GroES is the bacterial co-chaperonin that caps the GroEL folding chamber. The site on it combines several strands with their neighboring loops and the N-terminus. Every structure and binding outcome here comes from computational prediction, not measurement.

Target sequence: MSLSIKPLADRVIVAPAAAEEKTKSGIIIPDTAKEKPQRGEVVAVGEGKVADNGTTIKPQVKAGDQVLYGKYAGTEITVDGQDYLIMKESDIFAVL

Starting antibody Fv: VH: QVQLQESGPGLVKPSQTLSLTCSFSGFSLSYSAIGVGWIRQPSGKGLEWLAYINFKDYKNYNPSLKSRLTISKDTSKNQVSLKITSVTAADTAVYFCARHQPFYILYWGQGTLVTVSS VL: DIQMTQSTSSLSASVGDRVTITCRASQRIGVYLAWYQQKPGKAVKLLIYYTDNLESGVPSRFSGSGSGTDYTLTISSLQQEDFATYFCQQSYSDPLTFGQGTKLEIK

Numbering is sequential along each chain, and residues without a heavy-chain or light-chain label belong to GroES. At the start, CDR-H1 and CDR-H2 meet A18 and the stretch from D80 to D83, while CDR-H3 reaches E41, V43, Y84 and the N-terminus. The light chain touches M1, E41, V43 and the stretch from K62 to G64. Each variant is built on and compared with the working design, the best so far.

With light-chain N53D and D94M, predicted affinity decreases sharply. The asparagine they replace hydrogen-bonds to K62, and the aspartate to the M1 backbone. A new carboxylate could in principle pair with K62, but the variant has no reliable pose in which to check this.

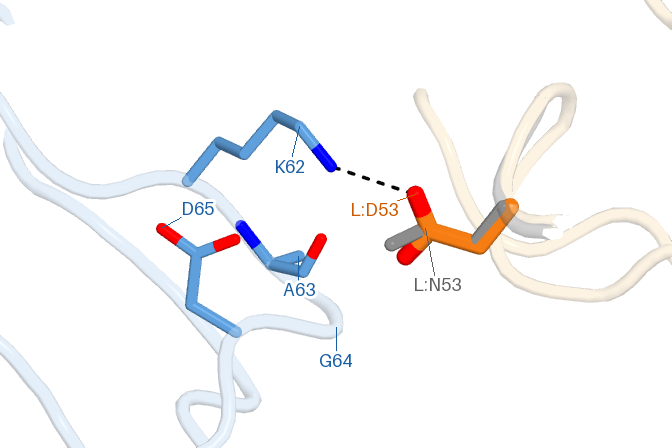
Light-chain N53D is shown near K62 and D65, with the old side chain gray, the new one orange and target residues blue. The close-ups each come from a single predicted structure, whose polar contacts are dashed; some don't hold up in repeat predictions, and the text doesn't count them.

Heavy-chain Y31T and P102G give a much poorer predicted binder. In the working design, the tyrosine rests against A18 and the proline against Y84. Smaller side chains and a more flexible CDR-H3 may cost packing, although the new contacts cannot be modelled with confidence.

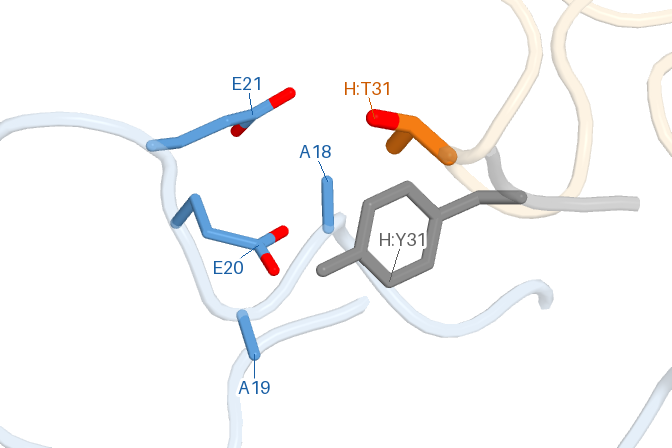
Heavy-chain Y31T is overlaid on the earlier pose beside A18, A19, E20 and E21.

Pairing heavy-chain N54R with light-chain S93M is computed to be strongly unfavorable. The asparagine hydrogen-bonds to the G81 backbone, whereas the serine only grazes M1. Arginine may be too long for that close backbone contact, but no dependable pose emerges to confirm it.

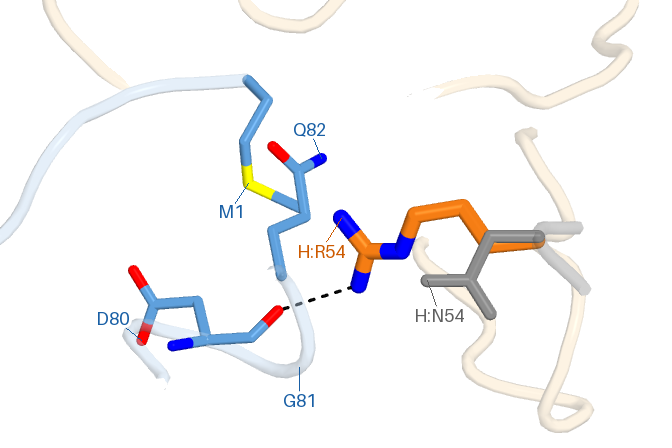
Heavy-chain N54R appears with M1, D80, G81 and Q82.

Predicted affinity decreases steeply with heavy-chain Y58E and light-chain Y92I. The heavy-chain ring lies against D80 and G81, and the light-chain ring skims the N-terminus. The variant's placement is uncertain, though a glutamate beside D80 would plausibly trade packing for charge repulsion.

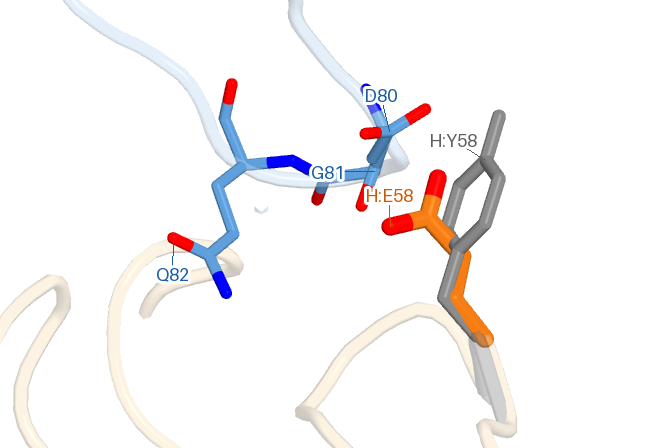
Heavy-chain Y58E is laid onto the earlier pose next to D80, G81 and Q82.

The variant carrying heavy-chain F103Q and light-chain Y50N is a poorer predicted binder. The phenylalanine's hydrophobic contacts with M1, L3 and V43 give way to glutamine contacts with A44 and the V45 backbone. The asparagine only brushes V45, losing the tyrosine's hydrogen bond to E41 and its packing against A63 and G64. The pose shifts, and a new salt bridge from heavy-chain R99 to E41 apparently does not compensate.

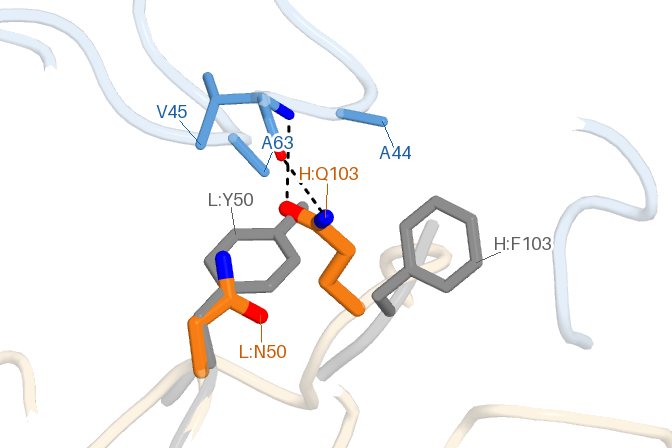
Heavy-chain F103Q and light-chain Y50N are shown with A44, V45 and A63, with the old binder laid onto the new pose.

Light-chain V31Y with S91V is computed to be unfavorable. The original residues only skim A63 and M1, respectively; the new tyrosine finds no steady partner and the new valine stays marginal. Hydrogen bonds from light-chain Y32 to the V43 backbone and light-chain N53 to K62 disappear, suggesting that the added bulk disturbs neighbors.

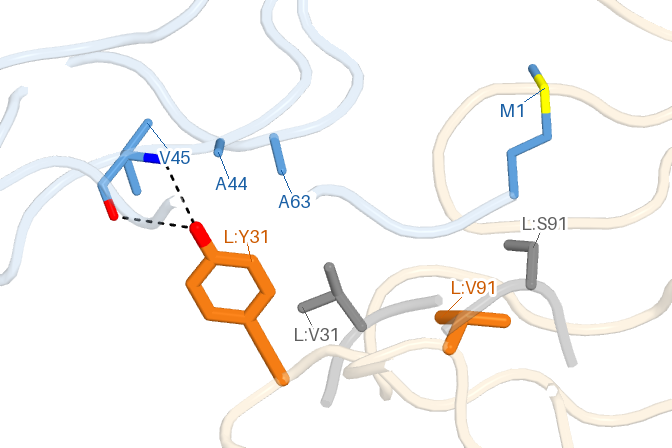
Light-chain S91V and V31Y appear with M1, A44, V45 and A63.

With heavy-chain A33T and F103L, predicted affinity increases. The threonine lightly touches A15, Q82 and D83 as well as P16, which the alanine already grazes. The leucine keeps the phenylalanine's contact with L3 and exchanges M1 and V43 for S2, while light-chain N53 settles against G64. A smaller, still hydrophobic side chain may suit this spot, though neither swap is tested alone. Both enter the working design.

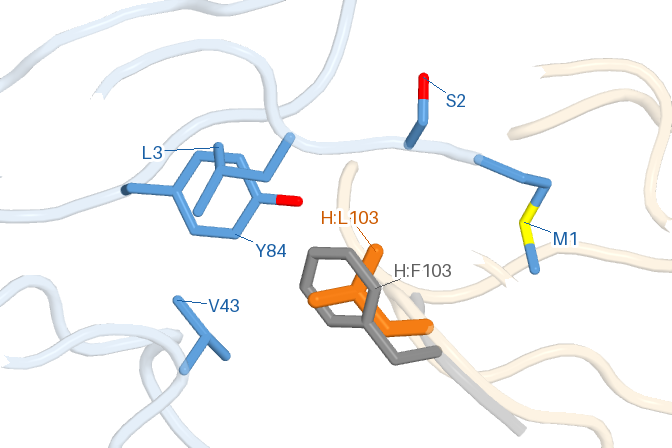
Heavy-chain F103L is shown among M1, S2, L3, V43 and Y84.

Heavy-chain Y52F plus light-chain Y50P makes a far poorer predicted binder. The heavy-chain tyrosine now rests on M1, and the light-chain tyrosine hydrogen-bonds to E41 while covering V43, A63 and G64. Proline offers neither that hydroxyl nor that reach, a plausible cause, but the variant yields no trustworthy pose.

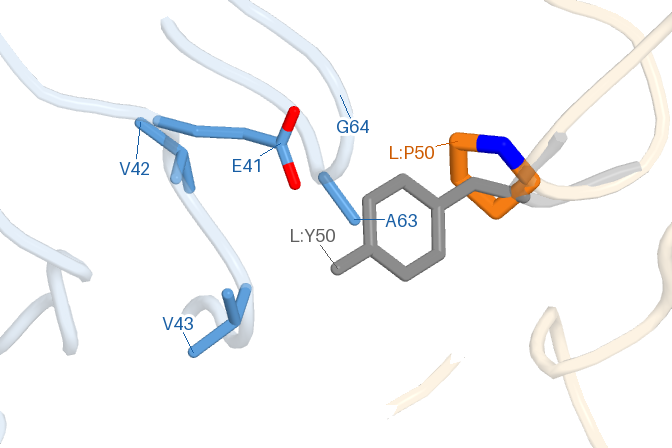
Light-chain Y50P is overlaid on the earlier pose near E41, V43, A63 and G64.

Predicted affinity decreases with heavy-chain Y52W and Y58R. The tryptophan keeps M1 and adds Q82. The arginine keeps G81 but loses the tyrosine's contact with D80 and forms no salt bridge to it, so a flat ring may serve this turn better than a charge.

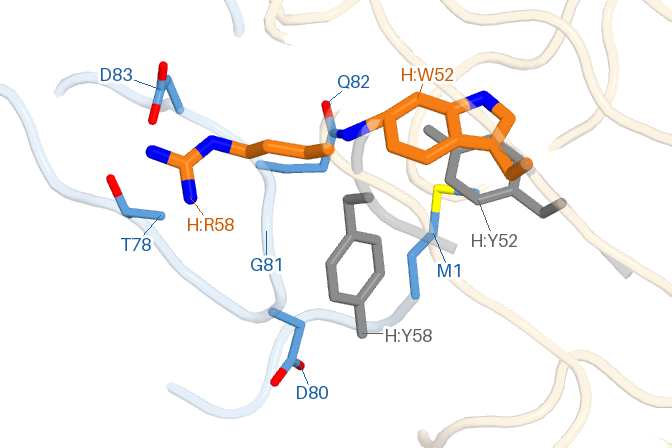
Heavy-chain Y58R and Y52W appear with M1, D80, G81 and Q82.

Light-chain Y92D with D94S is computed to be favorable. The new aspartate, like the tyrosine before it, only brushes the N-terminus, and the serine gives up hydrogen bonds to the M1 and S2 backbone. These local contacts do not explain the gain. Elsewhere, heavy-chain Y31 gains a hydrogen bond to the A17 backbone and heavy-chain T33 packs against A15, so CDR-H1 may seat better. Both swaps are carried forward.

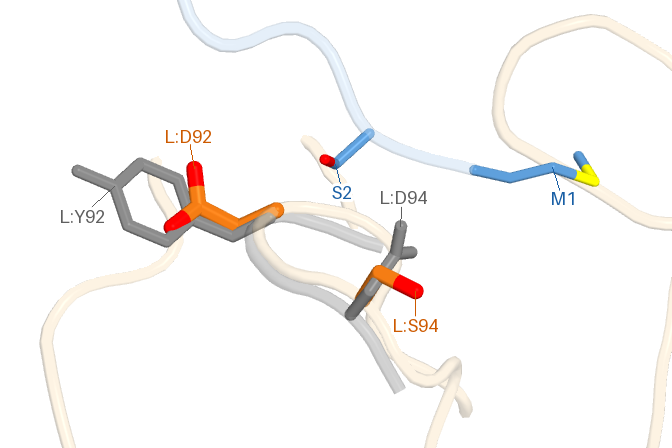
Light-chain D94S and Y92D are shown beside M1 and S2.

Heavy-chain N60D and Y104R produce a much poorer predicted binder. The aspartate loses the asparagine's hydrogen bond to the M1 backbone. The tyrosine both packs against E41 and hydrogen-bonds to it, whereas the arginine, despite its complementary charge, merely grazes A63 and G64. The pose shifts, and CDR-H1 loses contacts with A15 and A17.

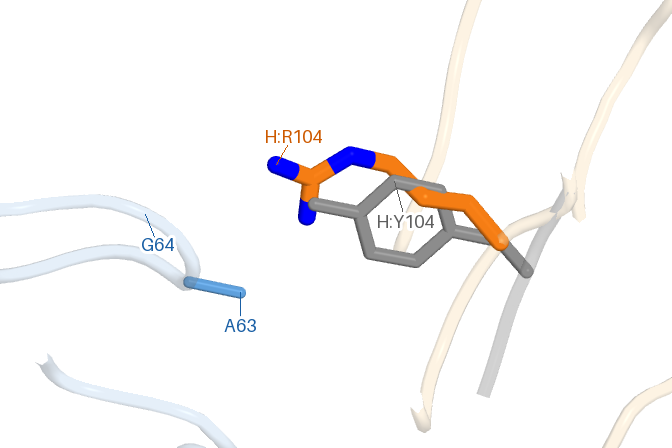
Heavy-chain Y104R appears near A63 and G64, with the old binder laid onto the new pose.

Heavy-chain F55V with P102L leaves predicted affinity about the same. Neither the phenylalanine nor the valine steadily touches GroES. The leucine keeps the proline's current contact, V43, and adds A15, E41 and a backbone hydrogen bond to Q82. CDR-H1 loses contacts with A15 and A17, perhaps offsetting this, and the working design stays as it is.

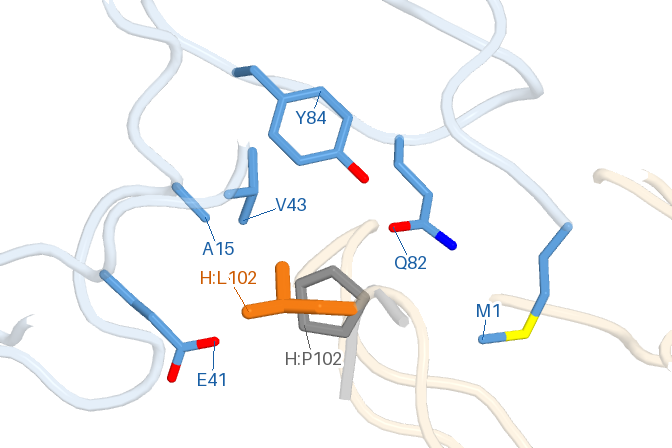
Heavy-chain P102L is shown among A15, E41, V43 and Q82.

Heavy-chain P102L combined with light-chain E55Q is computed to be unfavorable. Here the leucine lies against A15 and Y84 instead of V43, while heavy-chain T33 loses those same partners and heavy-chain L103 loses L3. The light-chain position has no steady contact before or after. In both pairings, the leucine seems to compete with CDR-H1 for room.

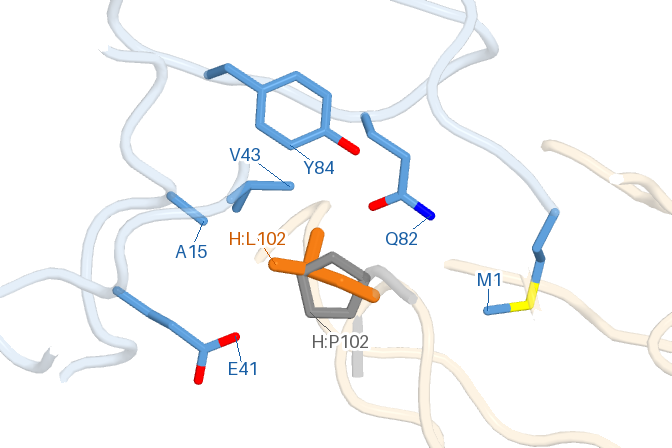
Heavy-chain P102L appears with A15, V43, Q82 and Y84.

With light-chain Y50W and S93G, predicted affinity decreases greatly. The tryptophan covers the same residues as the tyrosine but lacks its hydrogen bond to E41. The glycine, like the serine, only skims S2, yet heavy-chain L103 loses L3. The missing hydroxyl may matter, as may a looser CDR-L3.

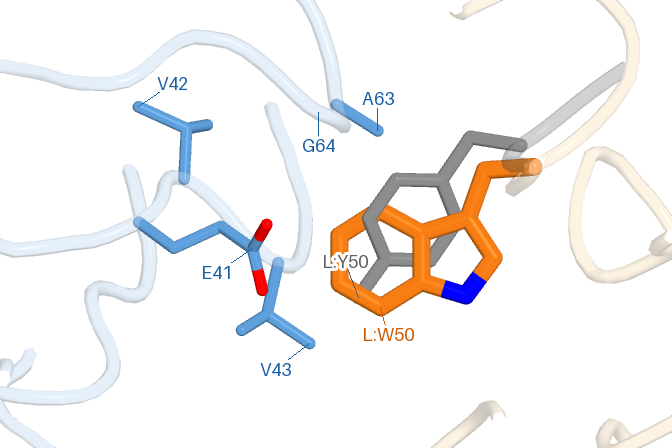
Light-chain Y50W is shown against E41, V43, A63 and G64.

Heavy-chain K56H with light-chain Y50K is computed to be highly unfavorable. The swaps remove the lysine that forms a salt bridge with D83 and the ring that spans E41, V43, A63 and G64. Histidine, shorter and mostly neutral, probably pairs less well with D83, but no credible pose shows the new contacts.

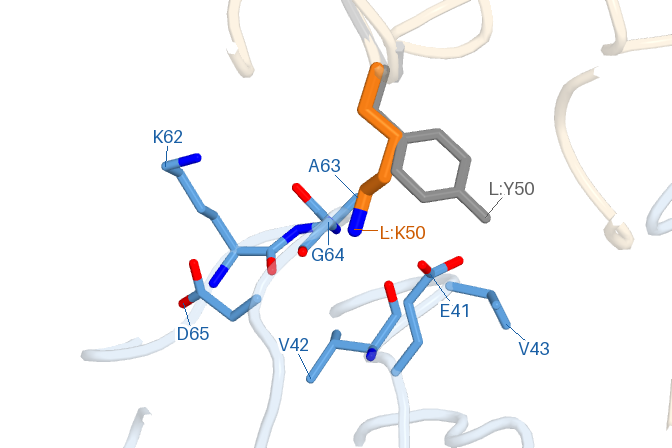
Light-chain Y50K is laid onto the earlier pose near E41, V43, K62 and G64.

Heavy-chain Y31L and T33I give a comparable predicted binder. The leucine still covers A17 and A18 without the tyrosine's hydrogen bond, and the isoleucine keeps Y84 but not A15 or Q82. That hydrogen bond therefore looks dispensable. Neither swap is kept.

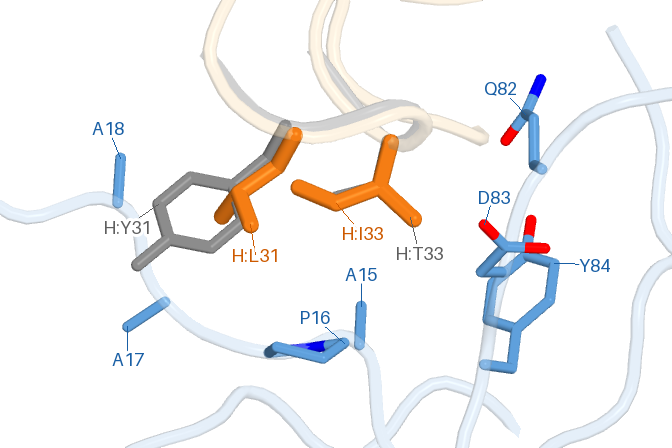
Heavy-chain T33I and Y31L appear with A15, A17, A18, Q82 and Y84.

Light-chain Y49V with L96V is computed to be roughly neutral. The framework tyrosine's hydrogen bond to K24 and packing against G64 vanish, while the CDR-L3 valine holds M1 as the leucine does. Heavy-chain I105 gains contact with M1, which may help balance packing lost at A15, L3 and E41. The working design is unchanged.

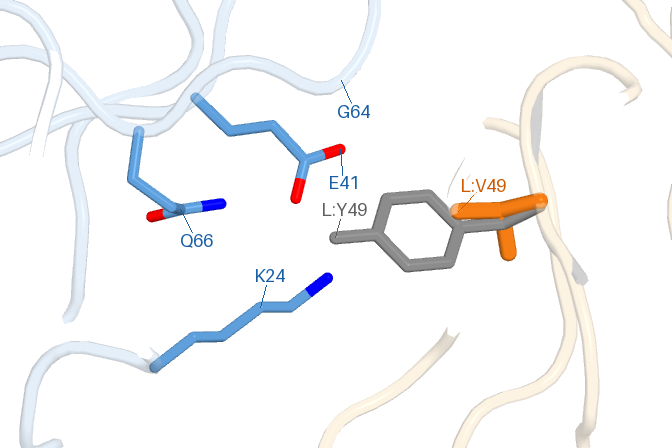
Light-chain Y49V is shown with K24, E41, G64 and Q66.

The best design overall carries heavy-chain A33T and F103L with light-chain Y92D and D94S. It is a better predicted binder than the start, and its interface is modelled with moderate confidence.

Final sequence: VH: QVQLQESGPGLVKPSQTLSLTCSFSGFSLSYSTIGVGWIRQPSGKGLEWLAYINFKDYKNYNPSLKSRLTISKDTSKNQVSLKITSVTAADTAVYFCARHQPLYILYWGQGTLVTVSS VL: DIQMTQSTSSLSASVGDRVTITCRASQRIGVYLAWYQQKPGKAVKLLIYYTDNLESGVPSRFSGSGSGTDYTLTISSLQQEDFATYFCQQSDSSPLTFGQGTKLEIK

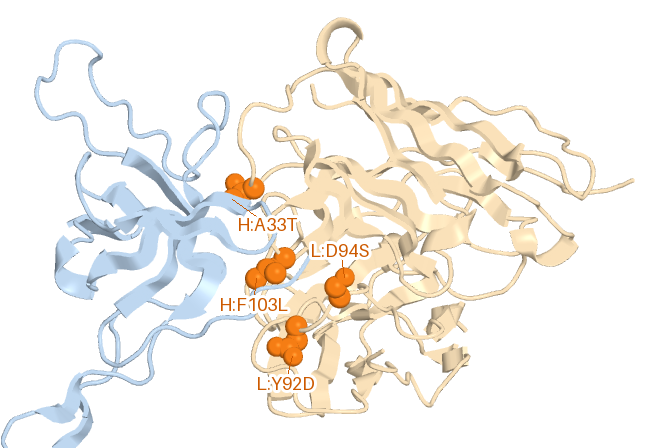
The final complex shows GroES in pale blue and the binder in pale orange, with side chains that differ from the start as orange spheres.

The predictions favor tyrosines at light-chain 50 and heavy-chain 104, each packing against E41 and hydrogen-bonding to it. Along D80 to D83, they favor retaining heavy-chain S32 and N54 as short hydrogen-bonding residues, heavy-chain K56 as a positive charge and heavy-chain Y58 as a flat ring. Near the N-terminus, they favor a hydrophobic leucine at heavy-chain 103 and the small polar pair of light-chain D92 and S94. Heavy-chain 31 and 33 accept aliphatic side chains in place of tyrosine and threonine, and light-chain 49 and 96 accept valine.

Because the swaps come in pairs, each preference is an inference. With that caution, the predictions argue against replacing either tyrosine at E41, putting a charge at heavy-chain 58, lengthening heavy-chain 54, placing glycine at heavy-chain 102 or making heavy-chain 103 polar. Although the site is rich in acidic residues, no variant that introduces arginine or lysine near them increases predicted affinity.